# Side-chain preferences of a minibinder for the MANSC domain of Kunitz-type protease inhibitor 1

A tryptophan on a target helix, surrounded by binder side chains, is the most distinctive residue of the site studied here. It belongs to the MANSC domain of human Kunitz-type protease inhibitor 1.

Target sequence: GVPGFVLDTNASVSNGATFLESPTVRRGWDCVRACCTTQNCNLALVELQPDRGEDAIAACFLINCLYEQNFVCKFAPREGFINY

Starting minibinder, 94 residues: SEEEDRIIEFYFRLGMEALQNLIKNIKTEDDELNALYFMAFMIVMLIEFIEEIGLSEEIVQKEKSKFREVLEKLPRFREILEEEFLEIFEFLLS

A model of the two together, with the target as the first chain:
Amino acid sequence: GVPGFVLDTNASVSNGATFLESPTVRRGWDCVRACCTTQNCNLALVELQPDRGEDAIAACFLINCLYEQNFVCKFAPREGFINY
Amino acid sequence: SEEEDRIIEFYFRLGMEALQNLIKNIKTEDDELNALYFMAFMIVMLIEFIEEIGLSEEIVQKEKSKFREVLEKLPRFREILEEEFLEIFEFLLS
């Protein structure tokens, strides 16, 4: 299956990232669109559901990963796949 | 739709700029893996958009081509994708 990825929240915030919003949306597309209409949003972090039997995503986080003109967010893969 | 295409192009343009920033700033193996993980995340999002809203083959190949160019310049990214993220790797080459 397709691997999932998580944000290392503590490292990212320590590096200067800012969490903006976590809207309730159904699709990853909706999360990206929300980011495009949110000031300072440059990462739409989509959490997919472990059981791909549903269309809906698990969570949507809107994040500003730019600090002093650098992309500072840190990522890690989830063990195994999270979406399949 | 034209609006969907525009948002997709914008999203991946921002993502590619972020990826190039991460690549430019690689100093350690951890930095390298972080850039790789972000690139893989972007590719997964491309796969999700194809499933959710459908994208023209023109847009899909345009975005794949950008990622393929990164792999051509960074053989280690190609190696790791092939070894550890095979489904993503096969998607890019299809």

All structures and outcomes are computed rather than measured, with each effect inferred by comparing predicted interfaces.

Binder helices 1 and 2 form most of the starting interface. Both meet target Trp29 at one end of the site and target Phe71 at the other, while helix 2 also crosses the target strands bearing Phe5, Leu43 and Phe75. Each trial modifies the current lead, initially the starting design, and is judged against it.

## 1. p.Glu4Lys

Glu4, in binder helix 1, lies against target Trp29. Its replacement by lysine is predicted to be strongly beneficial, and the variant becomes the current lead. Lys4 keeps that contact, while binder Tyr11 gains contact with target Cys36 and a hydrogen bond to the backbone of target Ala44. A long, positively charged side chain may suit the electron-rich indole ring better than a carboxylate does.

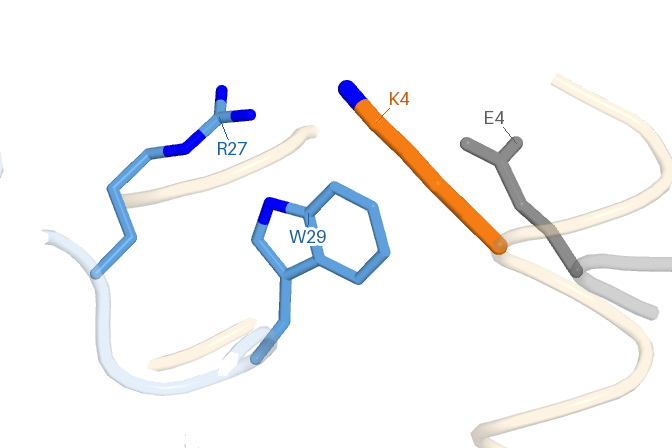
The p.Glu4Lys site, with the old side chain in gray, the new one in orange, and target Arg27 and Trp29 in blue. In every panel, a dashed line is a polar contact in that particular model; only those that persist from model to model count as bonds in the text.

## 2. p.Ala18Phe/p.Asn21Val/p.Asn34Ala

Binder Ala18 touches target Phe71, and binder Asn21 hydrogen-bonds to target Asn70 and the Phe71 backbone. In binder helix 2, Asn34 bonds to the backbone of target Cys73 and Phe75. The variant scores far below the current lead and is discarded. Its placement on the target is too uncertain for new contacts to be assigned. Crowding at position 18 and removal of the hydrogen-bonding amides are both plausible causes.

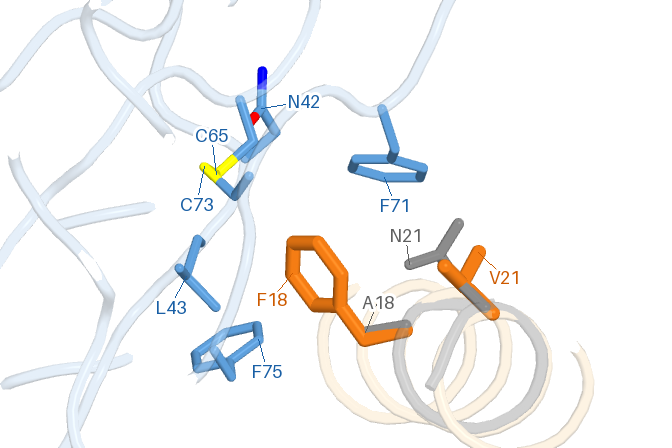
The p.Ala18Phe/p.Asn21Val sites, with the previous binder superposed on the new pose and target residues including Phe71, Cys73 and Phe75.

## 3. p.Glu48Gly

Glu48, in binder helix 2, rests against target Leu48. Removing its side chain is computed to be slightly favorable, and the mutation is retained. Gly48 only grazes target Tyr84. Taking a charge away from a nonpolar neighbor may help, although glycine generally costs some helix stability.

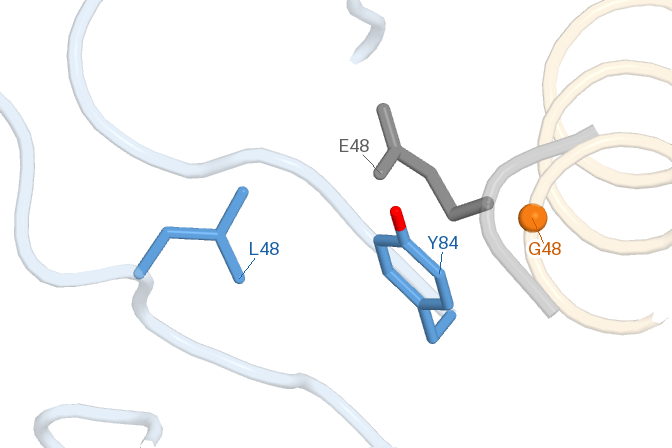
The p.Glu48Gly site with target Leu48 and Tyr84.

## 4. p.Tyr37Gln

Tyr37, in binder helix 2, spans target Phe5, Phe75, Ala76 and Pro77. With glutamine here, the modelled interaction gets much weaker, so tyrosine stays. Gln37 reaches only Phe5 and Pro77 of that patch, and binder Asn21 loses its hydrogen bond to target Asn70. A flexible amide probably cannot cover this nonpolar surface as a broad ring does.

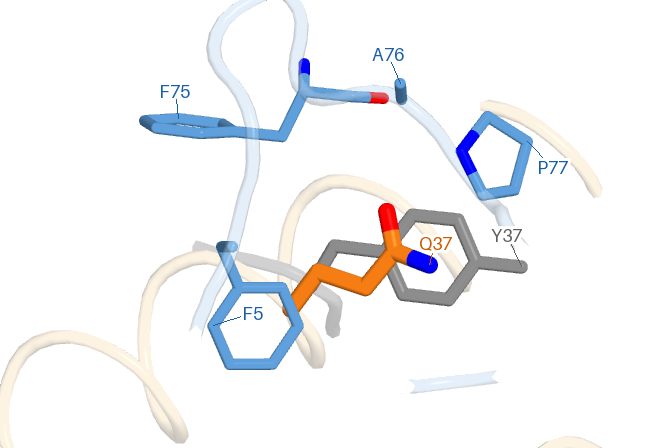
The p.Tyr37Gln site with target Phe5, Phe75, Ala76 and Pro77.

## 5. p.Lys4Glu/p.Ile8Val/p.Phe49Leu

Binder Lys4, Ile8 and Phe49 all touch target Trp29, and Phe49 also meets target Val32 and Tyr84. The combination underperforms in silico and is not kept. Each new residue still touches Trp29, and Leu49 retains Val32 but not Tyr84. Given trial 1, the return to Glu4 is a likely contributor, while the effects of the two smaller hydrophobic residues cannot be separated here.

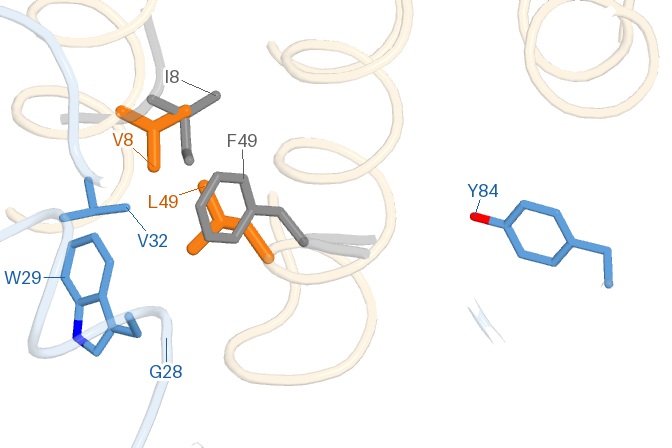
The p.Ile8Val/p.Phe49Leu sites with target Gly28, Trp29, Val32 and Tyr84.

## 6. p.Glu3Tyr/p.Tyr37Phe/p.Phe85Tyr

Binder Glu3 brushes target Arg33, binder Tyr37 covers the strand patch of trial 4, and Phe85, in a binder loop, contacts target Pro3, Phe5 and Pro77. Together the mutations are predicted to be deleterious, leaving the current lead unchanged.

Tyr3 reaches target Trp29 and Arg33, while Phe37 loses target Phe5. Tyr85 lies against target Pro77 and Ile82 and hydrogen-bonds to the backbone of target Gly4. Reduced coverage of Phe5 may outweigh these additions, but no single mutation can be blamed.

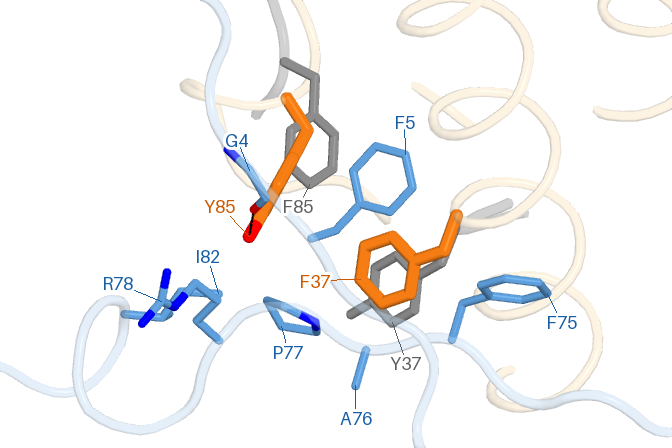
The p.Tyr37Phe/p.Phe85Tyr sites with target residues including Gly4, Phe5, Phe75, Pro77 and Ile82.

## 7. p.Ile47Arg/p.Phe49Leu/p.Phe85Tyr

In binder helix 2, Ile47 touches target Val2, and Phe49 meets target Trp29, Val32 and Tyr84. Binder Phe85 contacts target Pro3, Phe5 and Pro77. This variant outperforms the current lead in silico, and all three mutations are carried forward.

Arg47 scarcely reaches Val2, Leu49 keeps Trp29 and Val32, and Tyr85 keeps Pro3 and Phe5. Binder Glu52 gains a hydrogen bond to the backbone of target Gly28, as it did in trial 5, perhaps because leucine leaves it more room. This trial alone cannot apportion the credit.

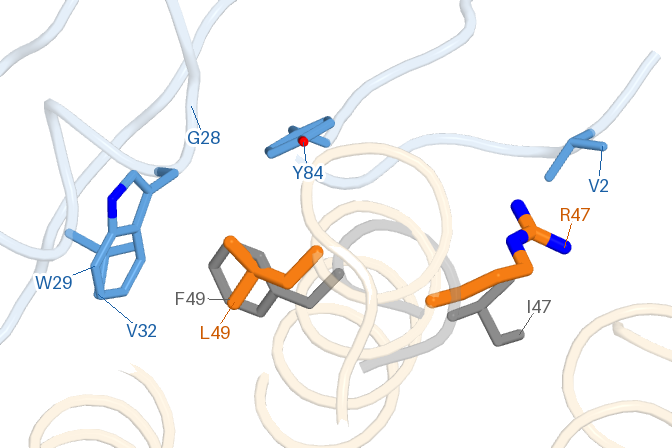
The p.Ile47Arg/p.Phe49Leu sites with target Val2, Gly28, Trp29, Val32 and Tyr84.

## 8. p.Glu87Trp

Glu87, in binder helix 5, makes only glancing contact with target Gly1, Val2 and Pro3. Tryptophan is predicted to be neutral and is not adopted. Trp87 merely skims Pro3, with which binder Tyr85 loses contact. The position seems too peripheral for a large ring to bury useful surface.

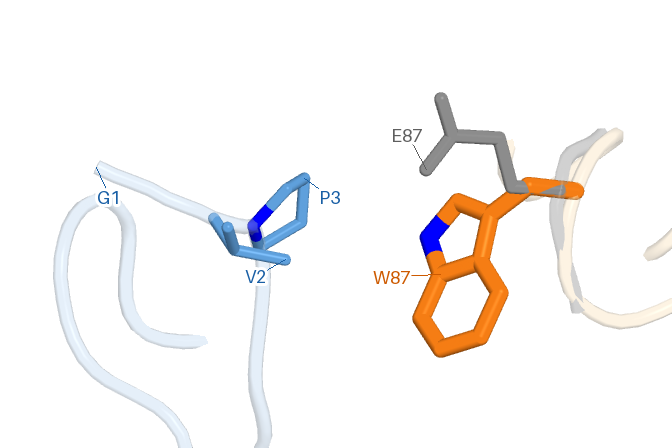
The p.Glu87Trp site with target Gly1, Val2 and Pro3.

## 9. p.Leu22Ile

Leu22, in binder helix 1, sits against target Phe71. The isoleucine variant scores about level with the current lead, so leucine remains. Ile22 touches the same ring, suggesting that this nonpolar contact tolerates a change in branching.

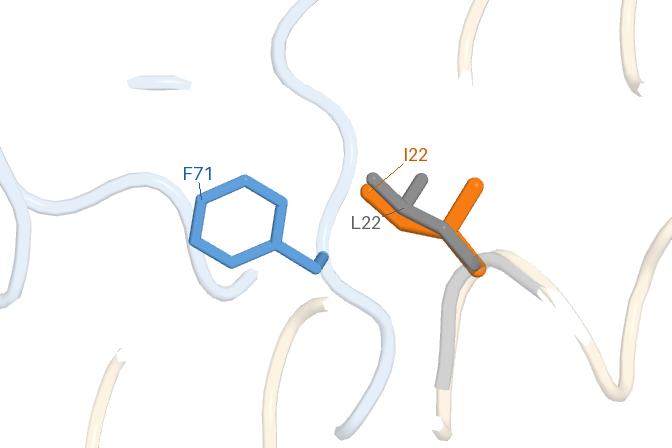
The p.Leu22Ile site beside target Phe71.

## 10. p.Lys4Ala/p.Ala18Val/p.Ile53Trp

Binder Lys4 and Ile53 both adjoin target Trp29, while binder Ala18 faces target Phe71. The set is computed to be strongly unfavorable and is dropped. Val18 and Trp53 keep their respective partners, but Ala4 has no consistent target contact, and binder Ile8 also loses Trp29. Disrupted packing around that tryptophan is a reasonable explanation. However, binder Asn21 loses its hydrogen bond to target Asn70 as well, so added bulk at nearby position 18 may contribute.

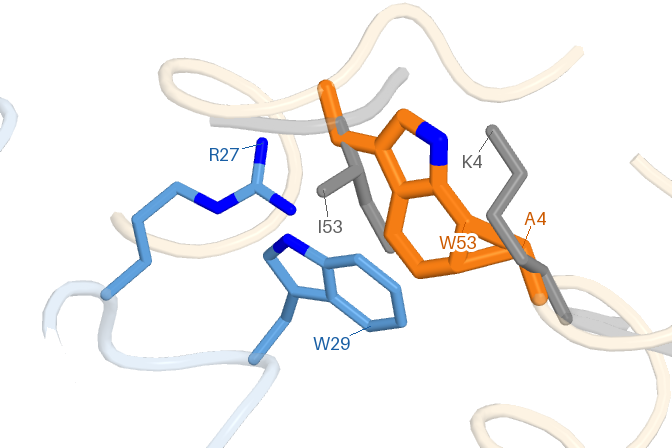
The p.Lys4Ala/p.Ile53Trp sites with target Arg27 and Trp29.

## 11. p.Leu22Met

Binder Leu22, the neighbor of target Phe71, now becomes an unbranched methionine. The modelled interaction is essentially unchanged, and the current lead stands. Met22 preserves the ring contact. Together with trial 9, this suggests that several medium-sized hydrophobic residues serve equally well.

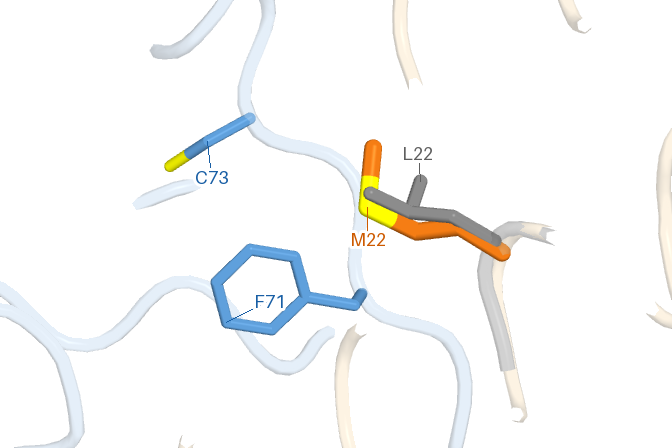
The p.Leu22Met site with target Phe71 and Cys73.

## 12. p.Leu49Phe

Binder Leu49 contacts target Trp29 and Val32, and this mutation restores the original phenylalanine. The reversion scores below the current lead, so leucine is kept. Phe49 has the same partners, but binder Tyr11, Phe41 and Val44 lose target Ala44, Phe75 and Phe5, respectively. The larger ring may alter how the helices sit on the target. This comparison isolates a preference for Leu49 and supports its contribution in trial 7.

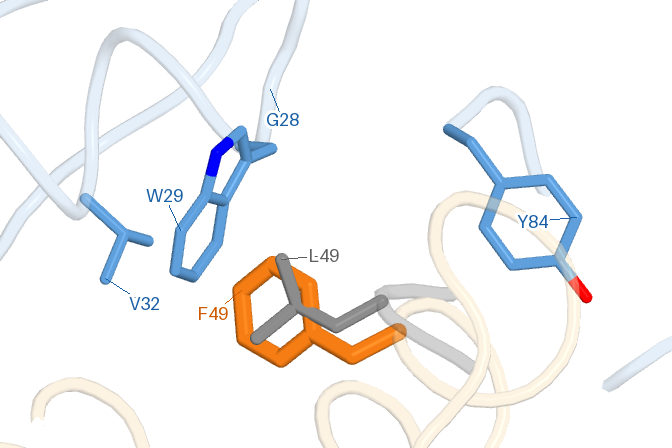
The p.Leu49Phe site with target Gly28, Trp29, Val32 and Tyr84.

## 13. p.Asn25His/p.Asp30Met/p.Phe41Ile

Binder Asn25 hydrogen-bonds to target Asn70, binder Asp30 lightly touches target Lys74, and binder Phe41 lies across target Phe5, Leu43, Leu45 and Phe75. The modelled interaction gets weaker, and none of the mutations is retained.

His25 makes only marginal contact with Asn70, and Met30 finds no stable partner. Ile41 keeps Phe75 but otherwise shifts to target Val6 and Tyr84. Both the lost hydrogen bond and the lost aromatic packing could account for the decline.

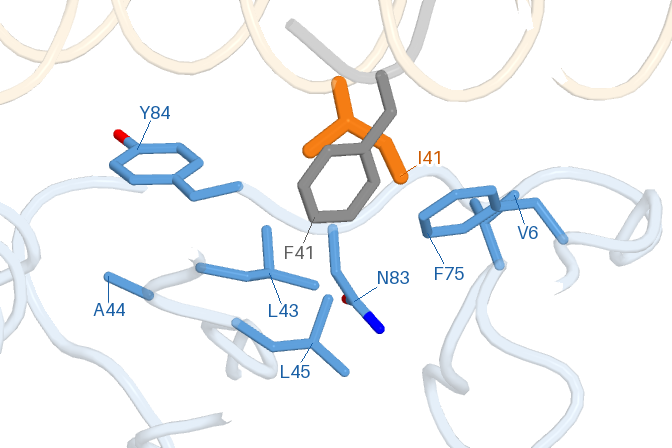
The p.Phe41Ile site with target residues including Val6, Leu43, Leu45, Phe75 and Tyr84.

## 14. p.Phe38Leu

Phe38, in binder helix 2, touches target Phe71 and Phe75. Leucine is computed to be neutral, and phenylalanine stays in the current lead. Leu38 reaches both rings, although binder Phe41 loses target Phe5 and Phe75. A new salt bridge between binder Asp30 and target Lys74 may offset this. Hydrophobic character appears sufficient at position 38.

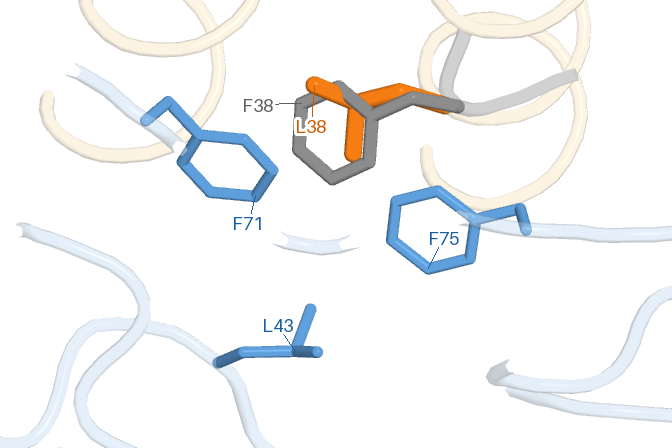
The p.Phe38Leu site with target Leu43, Phe71 and Phe75.

## 15. p.Asn21His

Binder Asn21 hydrogen-bonds to target Asn70 and to the backbone of target Phe71. Histidine performs comparably in silico and is not carried forward. His21 keeps the bond to Asn70 and exchanges the backbone bond for packing against Phe71, while binder Asn25 loses its own bond to Asn70. The polar ring apparently makes up in surface contact for what is lost in hydrogen bonding.

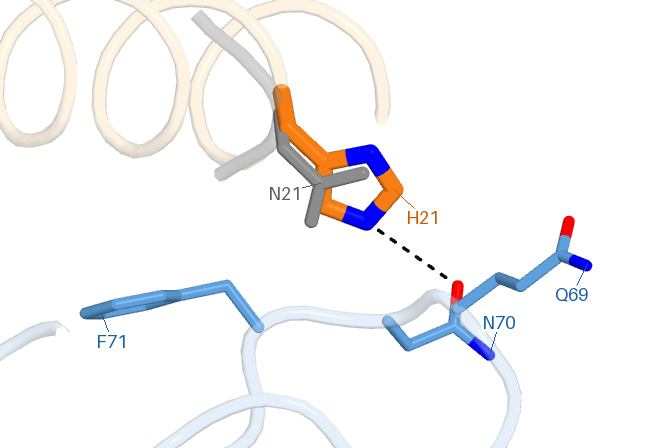
The p.Asn21His site with target Gln69, Asn70 and Phe71.

## The final design and the preferences of the site

The best design overall is that of trial 7, which carries p.Glu4Lys/p.Ile47Arg/p.Glu48Gly/p.Phe49Leu/p.Phe85Tyr. It scores far above the starting design, and its interface is predicted with confidence.

Final sequence: SEEKDRIIEFYFRLGMEALQNLIKNIKTEDDELNALYFMAFMIVMLRGLIEEIGLSEEIVQKEKSKFREVLEKLPRFREILEEEYLEIFEFLLS

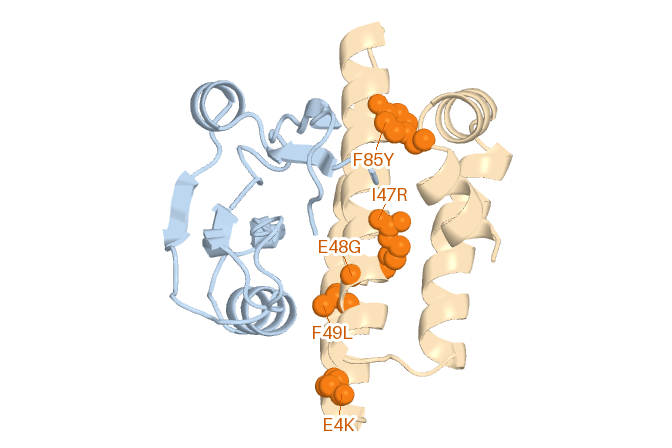
The final complex, with the target in pale blue, the binder in pale orange, and side chains that differ from the start as orange spheres.

Around target Trp29, the predictions favor lysine over glutamate at binder position 4 and leucine over phenylalanine at 49, each supported by a single mutation. Binder Ile7, Ile8 and Ile53 complete this enclosure, and binder Tyr11 and Glu52 add hydrogen bonds to the target backbone. Glycine is slightly preferred to glutamate at binder position 48, whose backbone bonds to target Tyr84 in the final model.

Over the target strands, the predictions favor broad aromatic side chains, most clearly binder Tyr37 and, on less direct evidence, Phe41. Near target Phe71, they accept leucine, isoleucine or methionine at binder position 22, phenylalanine or leucine at 38, and a hydrogen-bonding asparagine or histidine at 21. Tryptophan at peripheral position 87 adds nothing, and the individual value of binder Arg47 and Tyr85 is unresolved.

The clearest substitution to avoid is glutamine at binder position 37. Enlarging binder Ala18 or Ile53, shortening Lys4, and removing the hydrogen bonds of Asn21, Asn25 or Asn34 also feature in lower-ranked variants, but these cautions rest on combined mutations. Overall, the predictions favor a binder that surrounds the tryptophan without crowding it, covers the nonpolar strands with rings, and keeps polar partners for target Asn70 and the nearby backbone.